# A nanobody interface with a Rap1a immunity protein domain

The starting design is a nanobody (VHH) modelled against a largely helical surface of a Rap1a immunity protein domain-containing protein from Acetobacteraceae.

Target sequence: MRPRTWGAIVAGLWGASTGAGWTAVTEDQFHLRNLGDLVALCSATQSDPLYTAASNFCHGFAVGVVQTMQQEEAARKSRPLFCLPTPMPSRNEAVASFVSWAQANPGQMSQPAPDGLAAYLSQQYPCAGKR

Starting nanobody: QVQLQESGGGLVQAGGSLRLSCAASGSIIRALFAGWYRQAPGKEREFVAAIFYGGGTNYADSVKGRFTISRDNAKNTVYLQMNSLKPEDTAVYYCAVLRRSGGLSLYWGQGTQVTVSS

Co-folded model of the target and the binder:
């Protein structure tokens, strides 16, 4: 005879709904078709089988975008799009801040990943204003 | 190239309201963000508010609940509605727009003075 525990399971699963915004990483997300794929990789939890790959990909991509933008700014002698603080936040702190920002702004998830990252960096790390 | 022109600044008593406008000479419909920054004398430029592609917004803690950013893509204009103004809101307010024009570029306006008297 199966016990009637559906109500108790449903009540317990309300706590599990806290993970509704987090889905397992898929291999297709490493193609970075949009910002949403990058956010998924950056949001991977340690229980994900692809966690190490996703976490390292997330950080490496962000470093590459920052360095490329800084090289383009230097080559063009243009104003910086952002000014990173000294001291820098840790790798984990910077990623967590980016993920929180992106999740609060879901309308951007269809944008190219570098564009979304640039919008975050420019807004989060404004340069000191001088005339 | 995009040029930005702010307007709507001025002198207002504490508790009053102002609406700043930032007119862009080019399209802002695909702007990655448009925002407002401010700089008081002797202080660094600081973030006030941003509106991002897709409509999400972010505000500095000091202005949350008092200021509202919006944009009108058809008019290529960004607005900052400033309510319950305080003397510490006194600053030059700058509009900024991040968009692609070849490469990514961050465009700035010339600024508009806001002075809040006590």

All structures and effects on binding described here are computed, and none has been measured. Numbering runs sequentially along each chain, without an antibody scheme.

From CDR1, L32 rests on target D115, and F33 covers target A119, S122 and Q123. In CDR2, F52 lies against target W101, Q108 and Q123, and Y53 against target Q108 and Q111, while the T57 backbone and N58 hydrogen-bond to target N105 and Q123, respectively. CDR3 places L98 on target A119 and L104 on target L81, and its R100 forms a salt bridge with target D115. Framework residues Y37 and F47 meet target P126 and Q123.

## CDR2 and its neighbours along the glutamine-rich surface

The first step, Y53→N + R100→H, is predicted to be strongly deleterious. The short asparagine only grazes target Q108 and misses Q111, and histidine replaces the salt bridge to target D115 with a hydrogen bond. Binder F33 and F52 also lose target Q123, and binder T57 loses its bond to target N105. Either change could be responsible.

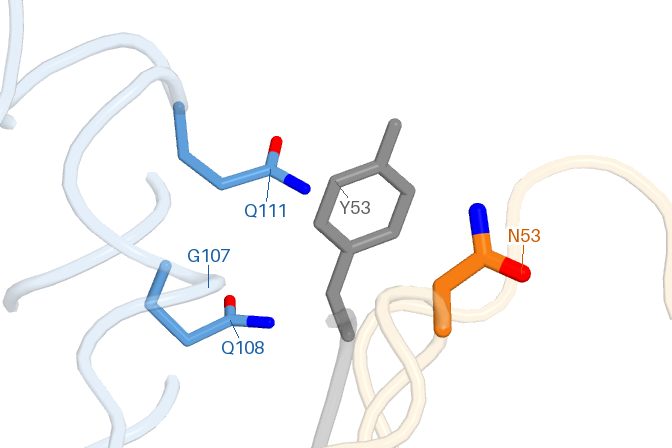
Y53→N beside target G107, Q108 and Q111, with the old side chain in gray, the new one in orange and target residues in blue. Only one of the repeated predictions is pictured each time, with dashes for its possible hydrogen bonds; the description keeps to bonds found in a majority of the models.

For L32→H + F52→D, the predicted effect is severely deleterious. The variant cannot be placed reliably, so only the old contacts offer an explanation. Aspartate probably substitutes poorly for a ring lying against target W101, and histidine alters the surface that meets target D115.

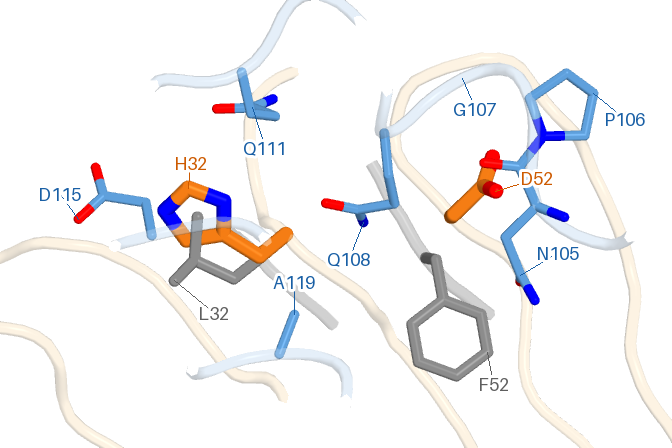
L32→H + F52→D, with nearby target residues including N105, Q108, Q111, D115 and A119.

F33→I + G56→D is predicted to be deleterious, though less so. Isoleucine retains target A119 but gives up S122 and Q123. Aspartate, replacing a glycine that only skims target N105, settles against that residue and hydrogen-bonds to target Q108 and the backbone at G107 and Q108. Elsewhere, binder Y37, F52 and Y53 gain contacts, while T57 and L98 lose theirs. The added hydrogen bonds apparently do not repay the losses.

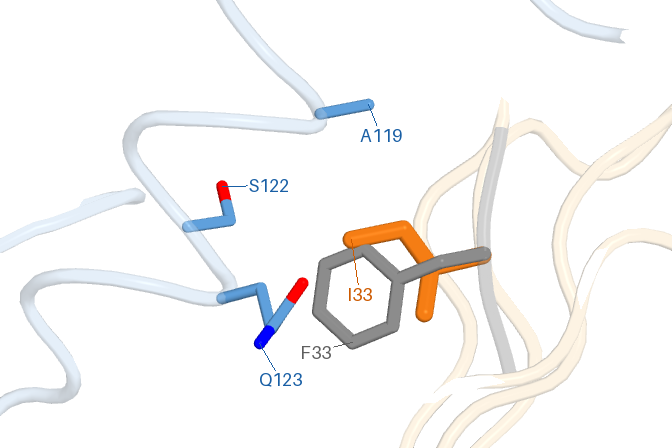
F33→I facing target A119, S122 and Q123.

The next step, F52→Y + L106→F, is predicted to be highly deleterious, and yields no dependable pose. The new hydroxyl may fit badly near target W101, or phenylalanine may be too bulky where binder L106 only brushes target L81.

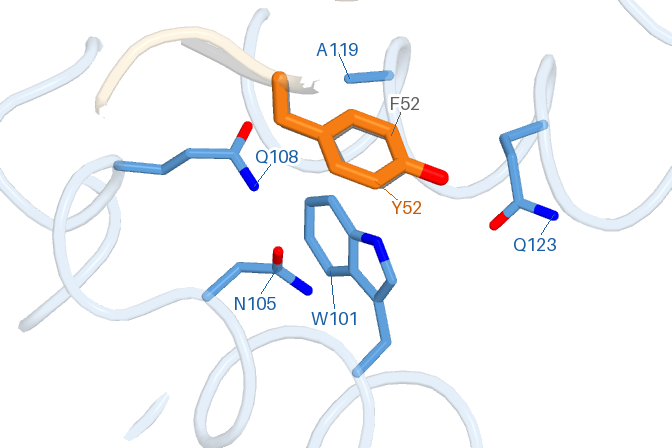
F52→Y laid onto the earlier pose, among target W101, N105, Q108, A119 and Q123.

A strongly deleterious effect is predicted for G54→R + N58→D, whose binding geometry is uncertain. Aspartate cannot donate a side-chain hydrogen bond as asparagine can, which may break the link to target Q123. Arginine also replaces a flexible glycine close to target G107.

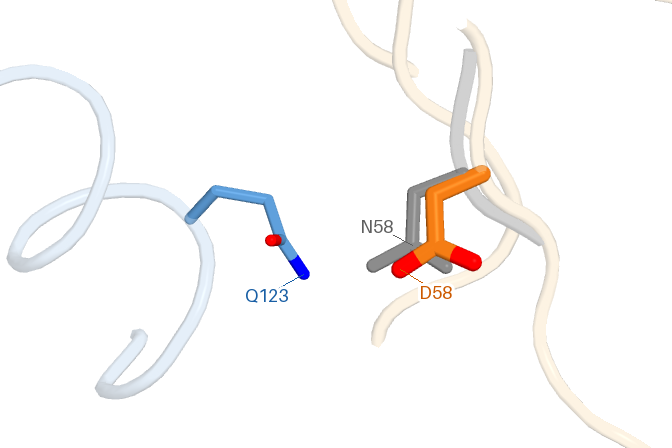
N58→D superimposed on the earlier pose, next to target Q123.

A50→S + F52→W is predicted to be severely deleterious, again without a trustworthy pose. Tryptophan may overfill the space by target W101 and Q108, while serine adds polarity where alanine just reaches target Q123. Binder F52 thus appears hard to replace, although it is never changed alone.

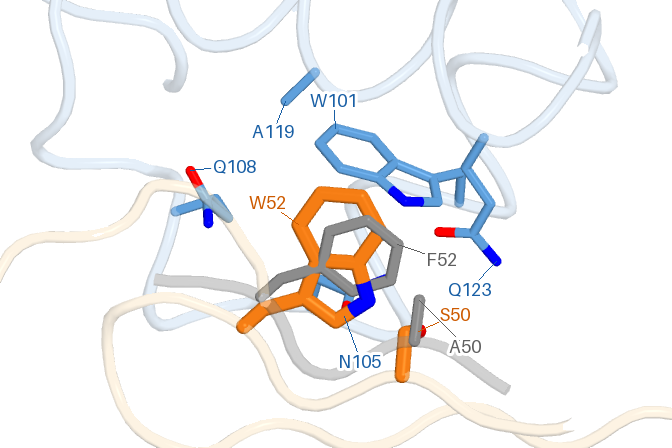
A50→S + F52→W with target W101, N105, Q108, A119 and Q123.

## CDR3, CDR1 and the surface around target D115

With R30→K + L106→D, the predicted result is highly deleterious. Binder R30 has no persistent target contact and L106 only a marginal one with target L81. The variant has no reliable pose, and these contacts do not explain the loss.

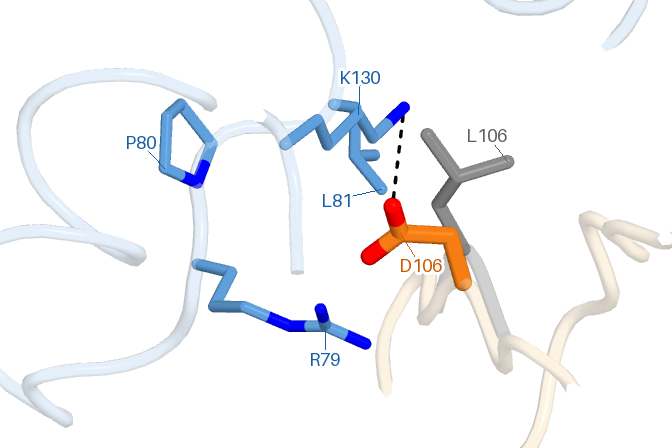
L106→D near target R79, P80, L81 and K130.

R30→S + L104→Y, still made on the starting design, is predicted to be beneficial and becomes the running best. Whereas leucine meets only target L81, tyrosine spreads across M69, L81, D115 and A118, hydrogen-bonding to D115 and to the backbone at P114 and D115. Binder L98 gains packing against target A118, and binder R100 against target D115. A ring tipped with a hydroxyl suits this mixture of nonpolar and polar groups. Binder position 30 makes no lasting contact before or after, so tyrosine is the likelier contributor, though this step does not isolate it.

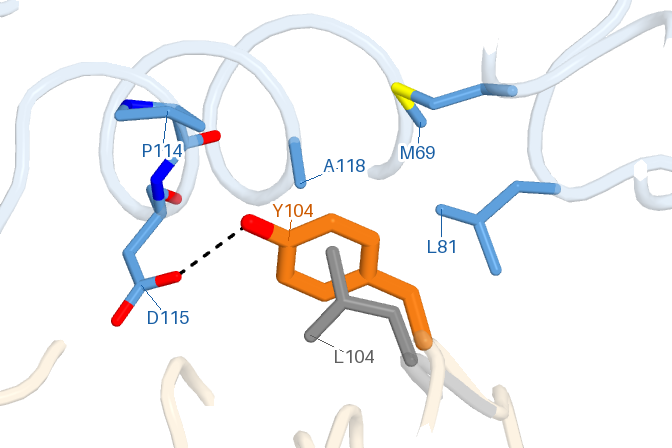
L104→Y among target M69, L81, P114, D115 and A118.

On that background, F33→L + Y104→D is predicted to be strongly deleterious. No reliable pose emerges, plausibly because both rings are gone. Leucine offers less surface to target A119, S122 and Q123, and aspartate would bring a negative charge near target D115.

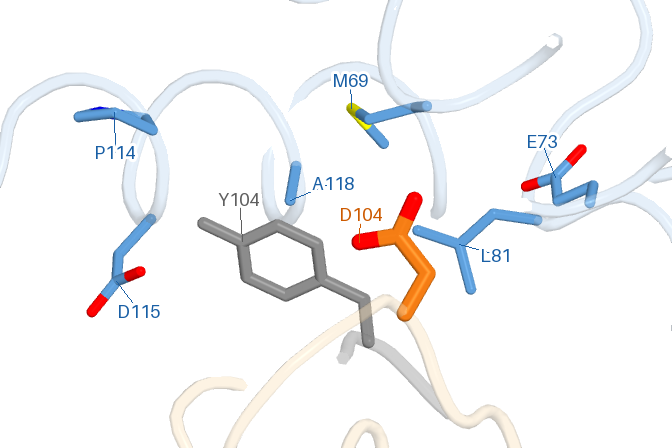
Y104→D laid onto the earlier pose, with target M69, E73, L81, P114, D115 and A118.

A beneficial effect is predicted for I29→A + A34→V, and both changes join the running best. Neither position touches the target consistently, before or after, so the effect is probably indirect, perhaps through the seating of CDR1. Binder Y37 now rests on target S122 and hydrogen-bonds to its backbone, and binder N58 packs against target N105. In exchange, binder F33, F52 and Y53 lose target S122, Q123 and Q111, respectively.

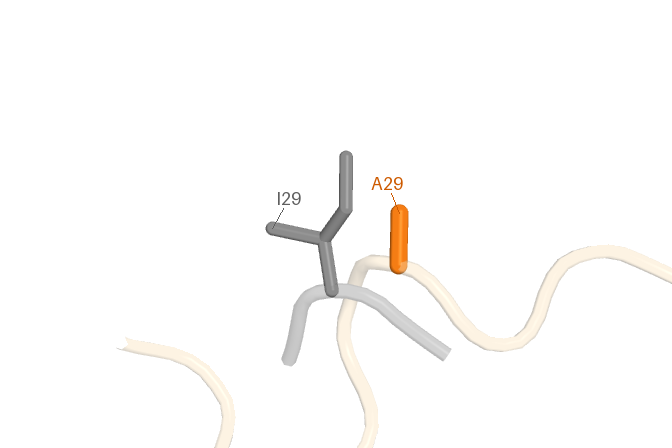
I29→A, with no target residue close enough to be drawn.

## The loops across target N105 to A119

N58→Y + L98→E is predicted to be severely deleterious and leaves the pose unresolved. Tyrosine is unlikely to reproduce the compact asparagine's hydrogen bonds to target N105 and Q123. Glutamate would put a charge where leucine covers the nonpolar target residues A118 and A119.

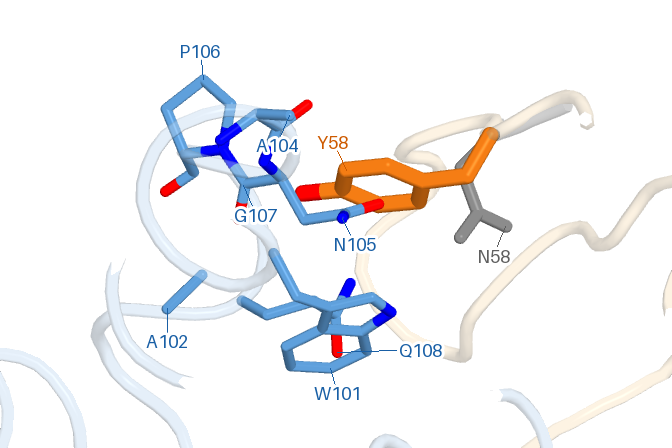
N58→Y superimposed on the earlier pose, near target residues including W101, N105 and Q108.

The step G54→R + Y104→L is predicted to be highly deleterious. Arginine finds a hydrogen bond to target S110, where glycine has no stable partner, but leucine only skims the site that tyrosine fills and cannot keep its bonds to target D115. The nanobody shifts: its F52 and L106 gain packing, while F33, N58 and R100 lose some. Losing the tyrosine is a plausible cause, although G54→R also belongs to an earlier deleterious pair.

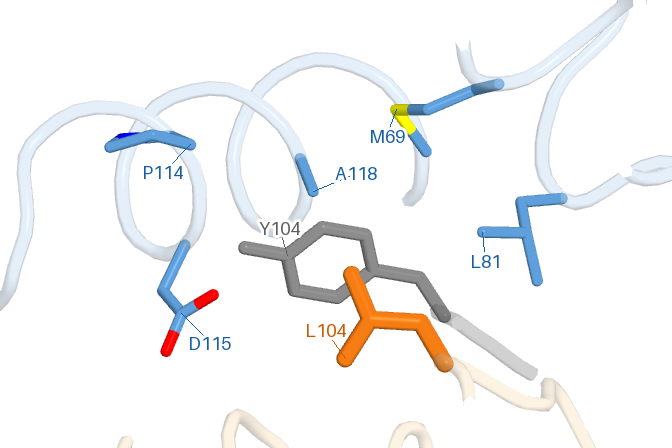
Y104→L beside target M69, L81, P114, D115 and A118.

Y53→R + G56→S is predicted to be beneficial, and both changes are carried forward. By this stage neither original residue holds a steady target contact. Arginine now hydrogen-bonds to target Q111 and serine to target Q108, while binder R100 loses its packing on target D115 but keeps the salt bridge. Glutamine amides both donate and accept hydrogen bonds, which may explain why these polar partners suit them.

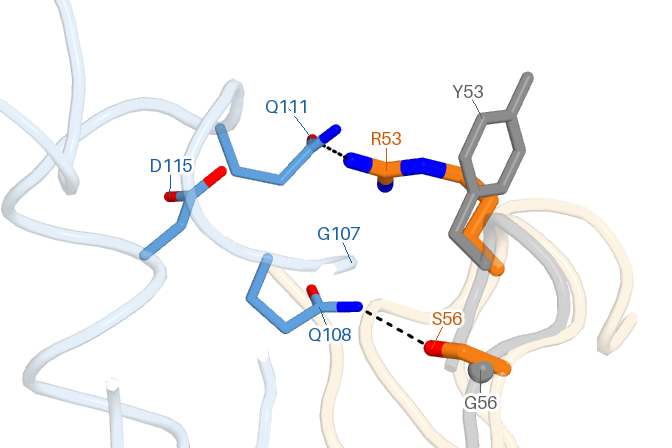
Y53→R + G56→S with target G107, Q108, Q111 and D115.

For V34→A + Y104→L, which restores two starting residues, the predicted effect is strongly deleterious. The variant has no dependable pose. Leucine would forfeit tyrosine's broad packing and its bonds to target P114 and D115, and alanine may undo any indirect support from valine, which makes no regular target contact.

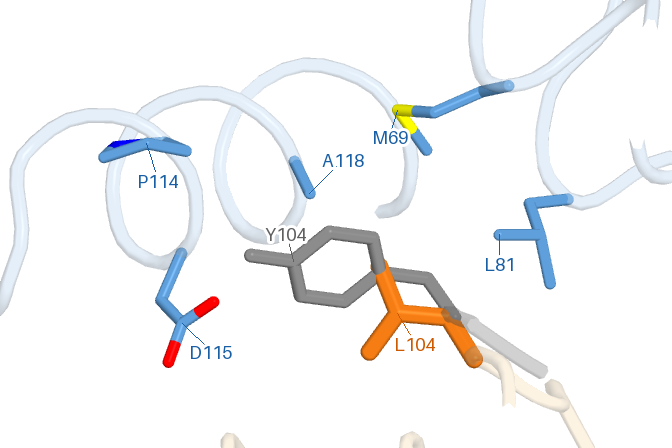
Y104→L shown against target M69, L81, P114, D115 and A118.

L32→W + S56→H is predicted to be severely deleterious, with no reliable placement on the target. Both side chains grow: tryptophan may crowd target D115, where leucine rests, and histidine may not preserve serine's hydrogen bond to target Q108.

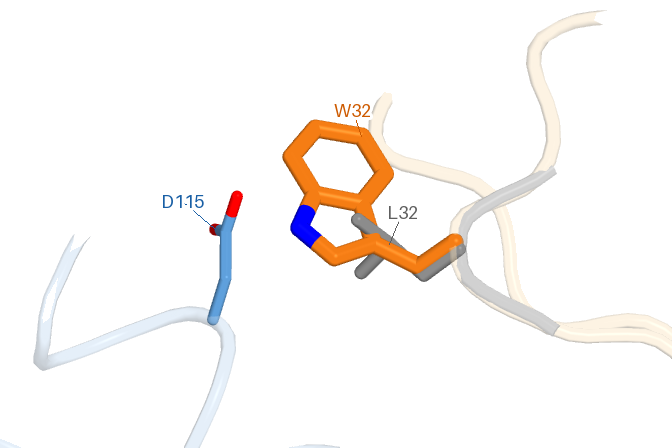
L32→W laid onto the earlier pose, beside target D115.

## The interface as a whole

The best design carries I29→A + R30→S + A34→V + Y53→R + G56→S + L104→Y. Together these changes are predicted to be strongly beneficial relative to the start, and the interface is modelled with confidence.

Final nanobody: QVQLQESGGGLVQAGGSLRLSCAASGSIASALFVGWYRQAPGKEREFVAAIFRGGSTNYADSVKGRFTISRDNAKNTVYLQMNSLKPEDTAVYYCAVLRRSGGYSLYWGQGTQVTVSS

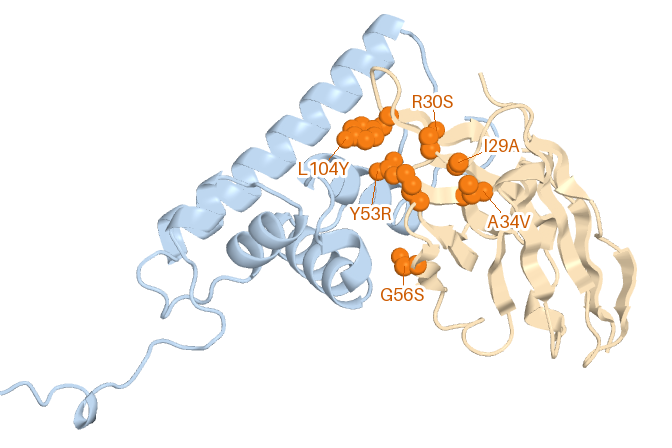
The final complex, with the target in pale blue, the binder in pale orange and side chains that differ from the start as orange spheres.

Because every step pairs two changes, preferences at single positions remain inferences. In CDR3, the predictions favor tyrosine at 104, covering target M69, L81 and A118 while hydrogen-bonding at P114 and D115. It is supported by a positive binder R100 opposite target D115 and a nonpolar binder L98 over target A118 and A119.

The favored design also keeps its aromatic F33, Y37 and F47 around target Q123, its F52 against target W101 and Q108, and its L32 on target D115. The target's amide side chains take hydrogen-bonding partners from CDR2: a long R53 for Q111, a small S56 for Q108, and N58 for N105 and Q123. Binder A29 and V34 appear to help as a pair without steady contact.

The predictions argue against replacing binder F52, even with another aromatic residue, against removing the rings at binder positions 33 and 104, and against adding rings at 32. Acidic replacements also merit caution, since every step that introduces one, at binder position 52, 56, 58, 98, 104 or 106, is predicted to be deleterious.